Editing a minibinder against dUTP diphosphatase

The target, dUTP diphosphatase: MNIKIKKLHPNAKMPYRANPNDAGADLVAASLELKKDGRIVYGTGLAFEIPKGYVGLLVPRSSCSKMDIQMPNSVGVIDSDYRGEVKAIFRATMSNPITYNIGDRVAQLLIVPIELATFTEVGELSDTERGCGGFGSTGK

The starting minibinder, 81 residues long: KIRISLKDPDTKITNPYVRYDDETGKYYVTFLVQFYAEVGDEWKSFNNILTVEVKDPDAEEEIENVVFDFDPETQRVTVVR

A model of the two together, with the target as the first chain:
């Protein structure tokens, strides 16, 4: 699959996959803004053309566990018709937090096929061995 | 540790905002600071978030006088003044 990308910022860098089989492509911060409500916003400077039937999932890198920031939504959802800048948004977990710099790889992007499910309300569901966890663990 | 003064000509403050803390009865300013520090043999730029207490939310001089320590190993900053 080939994803078309438009650079929106002079500092923008193309997504990077450290190993060919890595699930996510790393995204580099081209800009950094601290919002008055405490959001820490890294702009990637990139817009993506994600094919219909797919979603972009924006998730933390493992290096985020060494930082004092977290993604407030856990996962960013990038719809196939979104043409704006992809931004990685964090909140601090403490004062004077350890954060990423401009030029750092701040997040990773996964491109995932999606099923456009429909939903039907029912009064009962089918039985399974798992049930609601109804198997007893011991007898007597 | 490397000591950085906000009076240094190569430091840059952006996105400042003020809050009042009802528990302490004090004003605080939070901002991005871009600064340079020598790590190994190179000057590198860094972006950190600082929060400092201020007596007057409009007093820019209190922010200008801030000094902090930077640990290049962890990138942690600690306000000194």
């Amino acid at each position: 699959m080939n994803i078309k990308i438009k650079k929106l910022h002079p500092n923008a860098k193309m997504p990077y996959r450290a190993n060919p089989n890595d699930a996510g492509a790393d995204l580099v911060a081209a800009s950094l803004e601290l919002k008055k409500d405490g959001r820490i916003v890294y702009g990637t400077g990139l817009a993506f053309e994600i094919p219909k039937g797919y979603v972009g999932l924006l998730v933390p890198r493992s290096s985020c566990s060494k930082m004092d920031i977290q993604m407030p939504n856990s996962v960013g959802v990038i719809d196939s018709d979104y043409r704006g800048e992809v931004k990685a948004i964090f909140r601090a977990t403490m004062s004077n937090p350890i954060t990423y710099n401009i030029g750092d790889r701040v997040a990773q992007l996964l491109i995932v096929p999606i099923e456009l499910a429909t939903f039907t309300e029912v009064g009962e569901l089918s039985d399974t061995e798992r049930g609601c966890g109804g198997f007893g663990s011991t007898g007597k | 540790k490397i000591r950085i003064s906000l009076k240094d000509p190569d430091t840059k403050i952006t996105n400042p905002y003020v809050r009042y803390d009802d528990e302490t009865g004090k004003y605080y300013v939070t901002f991005l600071v871009q600064f340079y520090a020598e790590v190994g043999d190179e000057w590198k730029s860094f972006n950190n978030i600082l929060t400092v207490e201020v007596k007057d939310p409009d007093a820019e001089e209190e922010i200008e006088n801030v000094v902090f320590d930077f640990d290049p190993e962890t990138q942690r900053v600690t306000v000194v003044r």

The site combines target strand residues, notably Leu32, Leu34 and Ile40, with loop residues including Lys36, Asp68 and the stretch from Asn96 to Asn101. Binder Asn15, Tyr17, Leu32 and Ile49 gather around target Leu34. The binder's fifth strand makes backbone hydrogen bonds to target Asn96 and Asn101, while on its seventh strand Gln75 hydrogen-bonds to target Asn101 and Arg76 pairs with target Asp68. All structures and effects on binding described here come from prediction, and none has been measured at the bench.

1. The first trial, L32Y, gives a poorer predicted binder than the starting design. Binder Leu32, on the fourth strand, lies against target Leu32, Glu33 and Leu34. Tyrosine keeps target Leu32 but otherwise turns to the target loop, touching Thr99 and hydrogen-bonding to Asn101 and the Tyr100 backbone. Binder Asn47 rearranges its contacts, and binder Asn15 loses its hydrogen bond to the target Leu34 backbone. The new polar contacts apparently do not repay what is lost around Leu34.

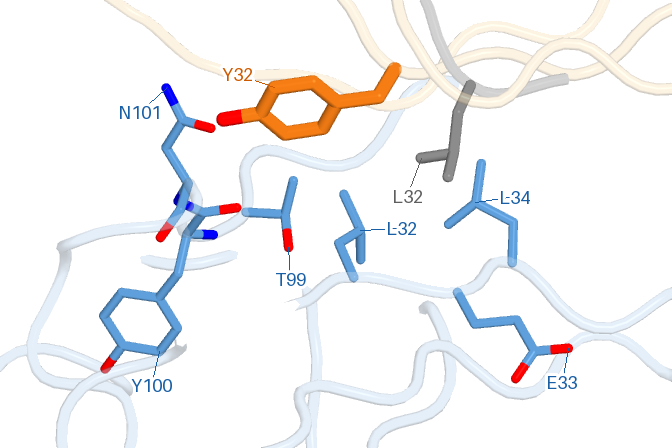
L32Y, with the old side chain in gray, the new one in orange, and target residues including Leu32, Leu34, Tyr100 and Asn101 in blue. These views use one predicted model apiece and draw its polar contacts as dashes; some don't hold up in repeat predictions, and the text doesn't count them.

2. With N15Y, L32M and R76W together, predicted binding is much weaker. Binder loop residue Asn15 and strand residue Leu32 both contact target Leu34 beforehand, and Arg76 supplies the salt bridge to target Asp68. Tryptophan cannot replace that charge, but the variant has no reliable placement on the target, so the damage cannot be traced to any one edit.

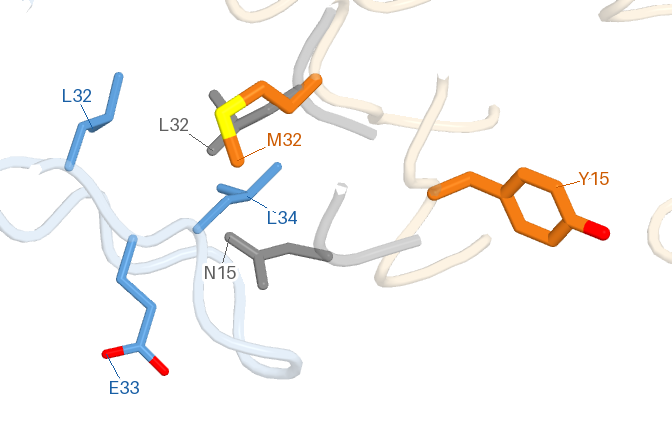
L32M and N15Y beside target Leu32, Glu33 and Leu34.

3. T30I is favored by the calculation and becomes the running best. This fourth-strand position only grazes target Leu34, whether it holds threonine or isoleucine, so the contacts do not explain the gain. Isoleucine keeps the beta branching that suits a strand, and its wholly nonpolar side chain may be a better neighbor for leucine.

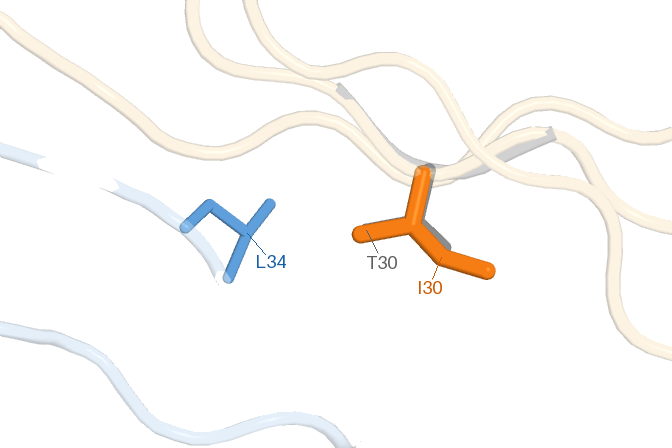
T30I and target Leu34.

4. K7S, N15D and L50I leave predicted binding essentially unchanged and are not kept. Binder position 7, in a loop, has no lasting target contact, and position 50 just brushes target Asn96 with either side chain. Asp15, much the same shape as asparagine, preserves both the packing against target Leu34 and the hydrogen bond to its backbone, which probably explains the tolerance.

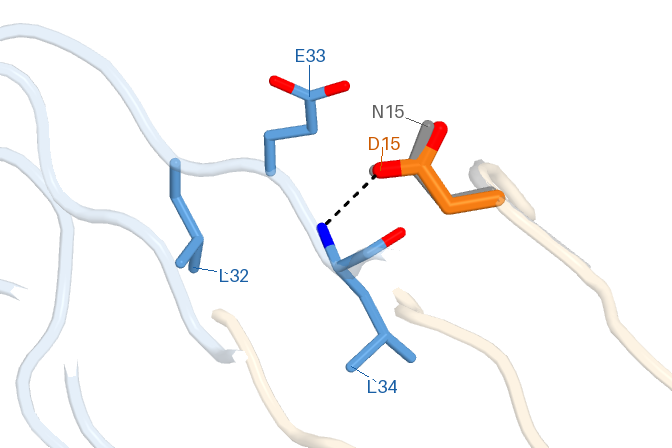
N15D with target Leu32, Glu33 and Leu34.

5. The combination of Y17M, I30K and F46A is computed to be highly unfavorable. It removes the binder rings that rest on target Leu34 and Lys36 (Tyr17) and on target Asn101 (Phe46), and it puts a charge near Leu34. Any of these could hurt, but the modelled complex is too uncertain to show what the new residues do.

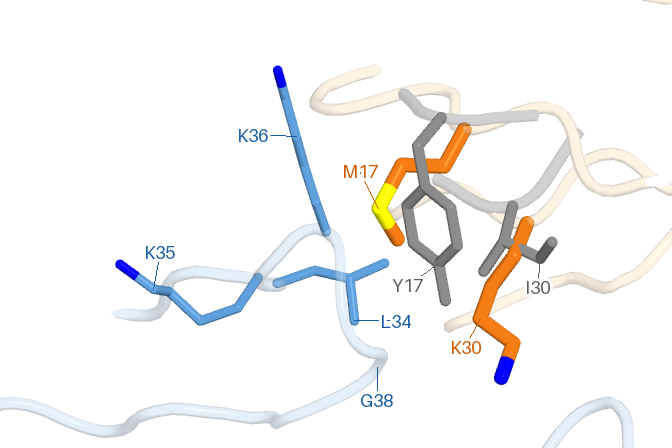
Y17M and I30K near target Leu34, Lys35, Lys36 and Gly38.

6. L32M, N47Q and T74W make a far poorer predicted binder. In the running best, binder Leu32 and Asn47 both lean on target Leu32, the Asn47 backbone hydrogen-bonds to target Thr99 and Asn101, and loop residue Thr74 skims target Ile98. All the replacements are longer or bulkier and might disturb this fit, though without a dependable pose that remains a guess.

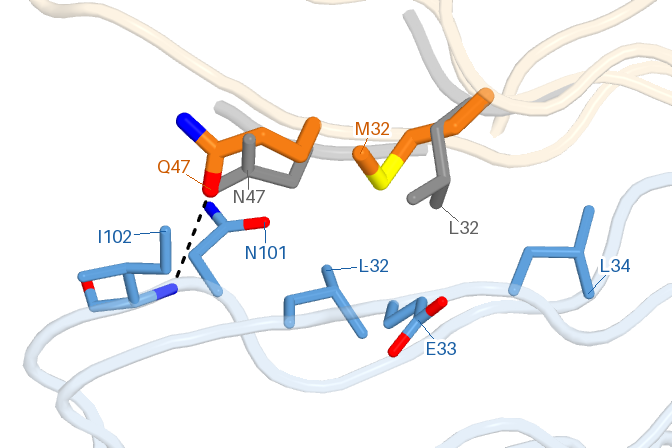
N47Q and L32M with target Leu32, Leu34, Asn101 and Ile102.

7. After Y17F, predicted binding is about the same, and the running best keeps its tyrosine. From the binder's third strand, phenylalanine covers target Leu34 and Lys36 as tyrosine does, and also meets Lys35. The hydroxyl seems dispensable, which suggests that the useful part is the ring lying against nonpolar carbon atoms.

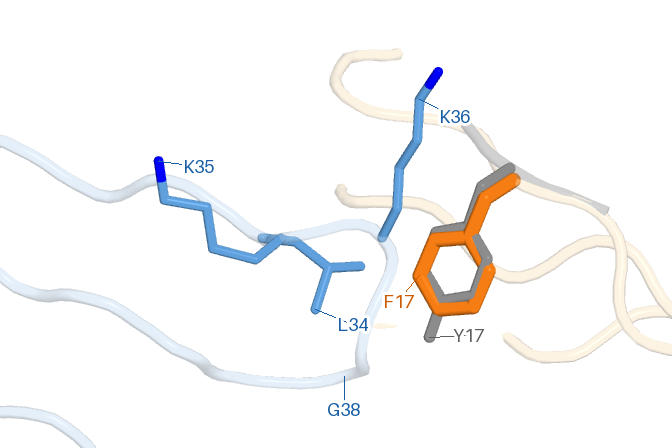
Y17F alongside target Leu34, Lys35, Lys36 and Gly38.

8. F46E is strongly disfavored by the calculation. Binder Phe46, on the fifth strand, packs against target Asn101, and glutamate exchanges that packing for a hydrogen bond to the same residue. A polar partner may look natural for asparagine, but a carboxylate is costly to strip of water and covers less surface than a ring, which may account for the loss.

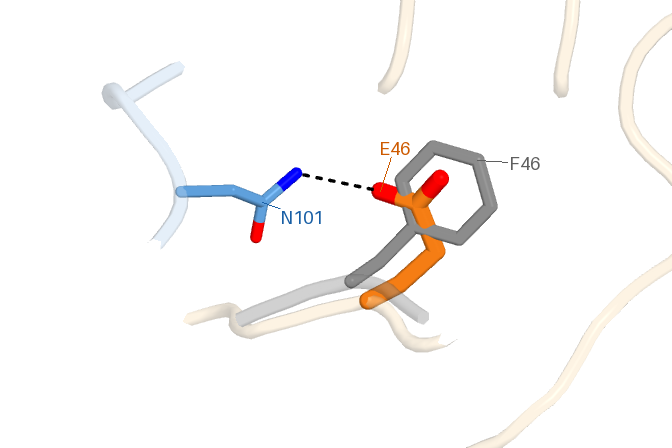
F46E and target Asn101.

9. With N47E, N48K and V77T, predicted binding is stronger, and all three join Ile30 in the running best. Binder Glu47 retains the packing on target Leu32 and the backbone hydrogen bond to Asn101, gives up the one to Thr99, and reaches target Ile102, packing against it and hydrogen-bonding to its backbone. Where binder Asn48 hardly meets target Pro97 and Thr99, Lys48 hydrogen-bonds to Asn101 and the Thr99 backbone. Binder Thr77 has less contact with target Asn96 than valine does. The longer fifth-strand side chains plausibly engage the target loop better, although no edit is tested alone.

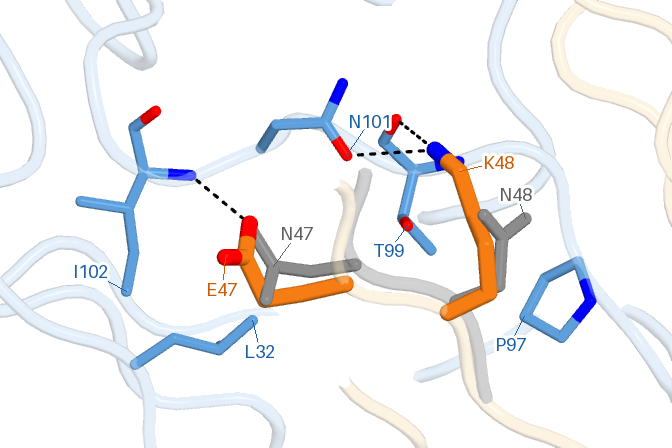
N47E and N48K among target Leu32, Pro97, Thr99, Asn101 and Ile102.

10. F46M, I49A and L50H greatly reduce predicted binding. All lie on the binder's fifth strand, where Phe46 covers target Asn101, Ile49 nestles against target Leu34, Ile40 and Pro97, and Leu50 lightly touches target Asn96. The variant cannot be placed with confidence. Alanine is probably too small for that hydrophobic patch, but losing the ring at position 46 could matter as much.

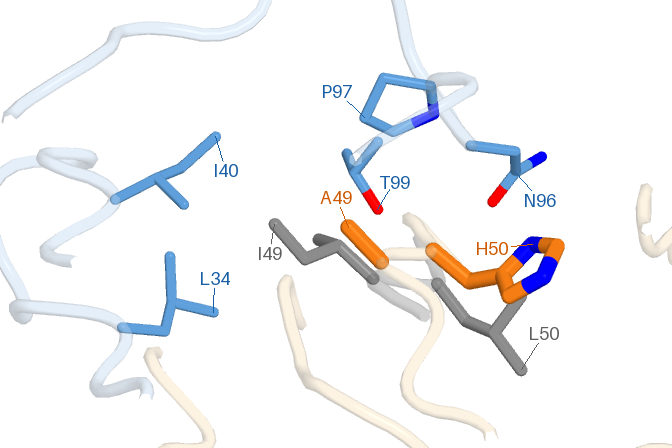
I49A and L50H, laid onto the earlier design's pose, with target Leu34, Ile40, Asn96 and Pro97.

11. D22E is computed to be roughly neutral and is not carried forward. Neither acid makes persistent contact with the target from this binder loop, so an extra methylene with the same charge has little to act on.

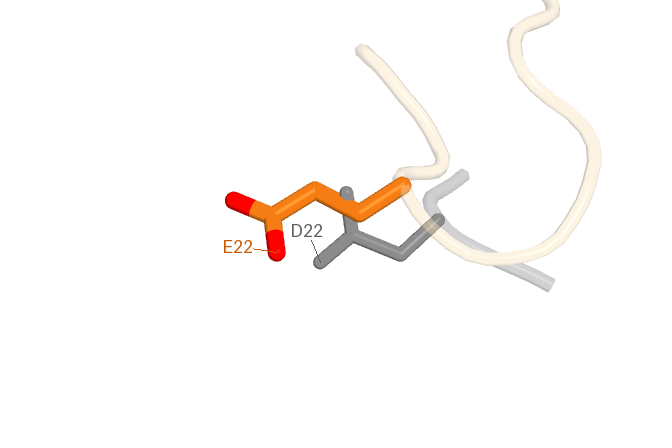
D22E, with no target residue near enough to be drawn.

12. E47H, R76M and V79I yield a poorer predicted binder. Binder His47 keeps the contacts of glutamate and adds a backbone hydrogen bond to target Thr99, but neighboring Lys48 loses its bond to target Asn101. Binder Met76 forfeits the salt bridge to target Asp68 and most of the packing on Ile98, while position 79 stays at the fringe of target Asn96. The losses at binder positions 76 and 48 are the likeliest causes.

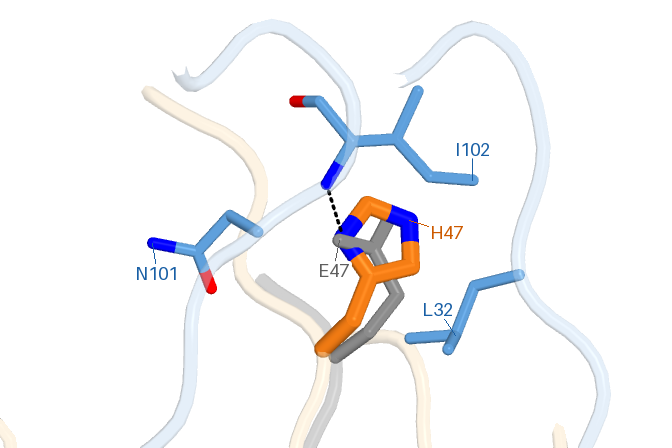
E47H with target Leu32, Asn101 and Ile102.

13. For N15S, P16S and Y36E, predicted binding is practically unchanged, so the running best stands. Binder Ser15 no longer packs against target Leu34 but still hydrogen-bonds to its backbone, and binder Tyr17 gains contact with target Gly38. Binder positions 16 and 36 make no steady contact before or after. A small polar residue that keeps the hydrogen bond appears sufficient at position 15.

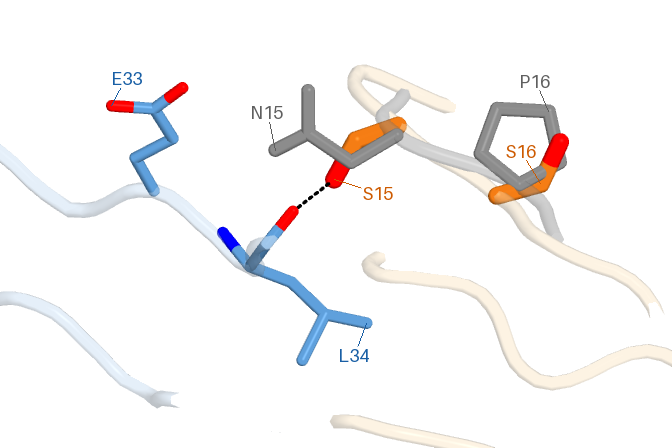
N15S and P16S near target Glu33 and Leu34.

14. Y17K makes predicted binding far weaker. The binder's new lysine still lies against target Lys36 and even hydrogen-bonds to its backbone, but it leaves target Leu34, and binder Asn15 loses its hydrogen bond there too. Since phenylalanine is tolerated, the likely problem is the missing ring over Leu34, perhaps compounded by positive charge near the target's lysines.

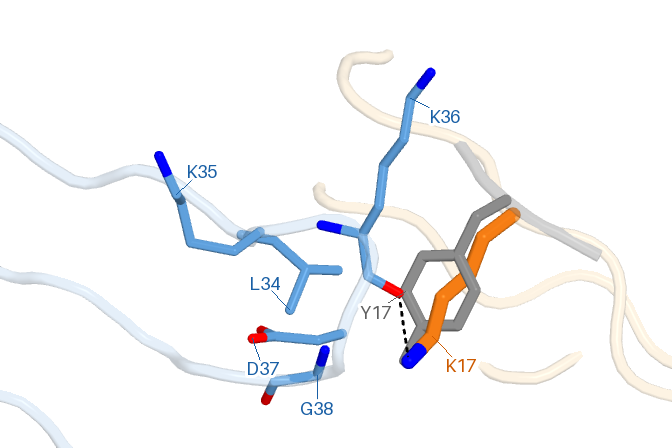
Y17K beside the target stretch from Leu34 to Gly38.

15. Together, N15F, L32M and R76A are disfavored by the calculation. Binder Phe15 rests on target Glu33 and Leu34, but its side chain cannot form the hydrogen bond that asparagine makes. Binder Met32 touches target Leu32, as the leucine does in the running best. Binder Ala76 keeps contact with target Ile98 but loses the salt bridge to Asp68. With packing largely retained, the missing polar interactions are the probable cost, though their shares cannot be separated.

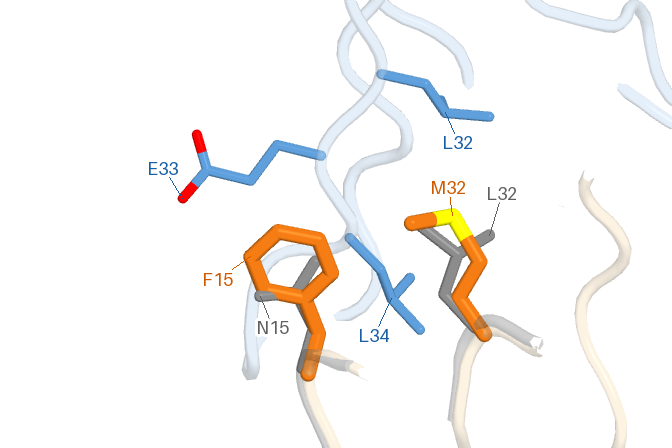
N15F and L32M with target Leu32, Glu33 and Leu34.

16. E38K has no appreciable effect on predicted binding and is not adopted. This position on the binder's fourth strand holds no stable contact with the target in either form, which is presumably why even a charge reversal is tolerated.

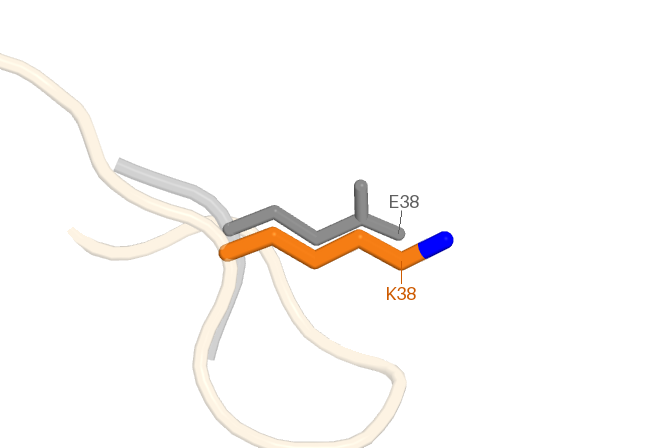
E38K, with no target residue within drawing range.

The best design overall carries T30I, N47E, N48K and V77T. It is a far better predicted binder than the start, and its interface is modelled with confidence.

Its sequence: KIRISLKDPDTKITNPYVRYDDETGKYYVIFLVQFYAEVGDEWKSFEKILTVEVKDPDAEEEIENVVFDFDPETQRTTVVR

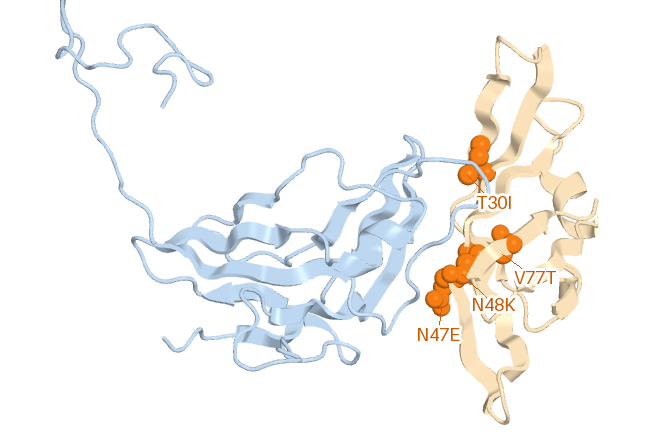
The whole final complex, with the target in pale blue, the binder in pale orange, and side chains that differ from the start as orange spheres.

The predictions favor a binder that surrounds target Leu34 with nonpolar surface. On the binder, that means a tyrosine or phenylalanine ring at position 17, isoleucine over threonine at 30, and leucine over tyrosine nearby at 32. It probably also means Ile49 spanning target Leu34, Ile40 and Pro97. Binder position 15 appears to suit a small side chain, such as asparagine, aspartate or serine, that can hydrogen-bond to the target Leu34 backbone.

Along the target loop, the favored design keeps binder Phe46 against target Asn101, with hydrogen bonds from binder Gln75 and from the fifth-strand backbone at positions 47 and 51. It also has long polar side chains, Glu47 and Lys48, reaching the target backbone, and Arg76 paired with target Asp68, though the evidence for these three comes only from combined edits. The calculations argue most clearly against trading the rings at binder positions 17 and 46 for the charged residues tried: at both, a new hydrogen bond comes with lost packing and much weaker predicted binding.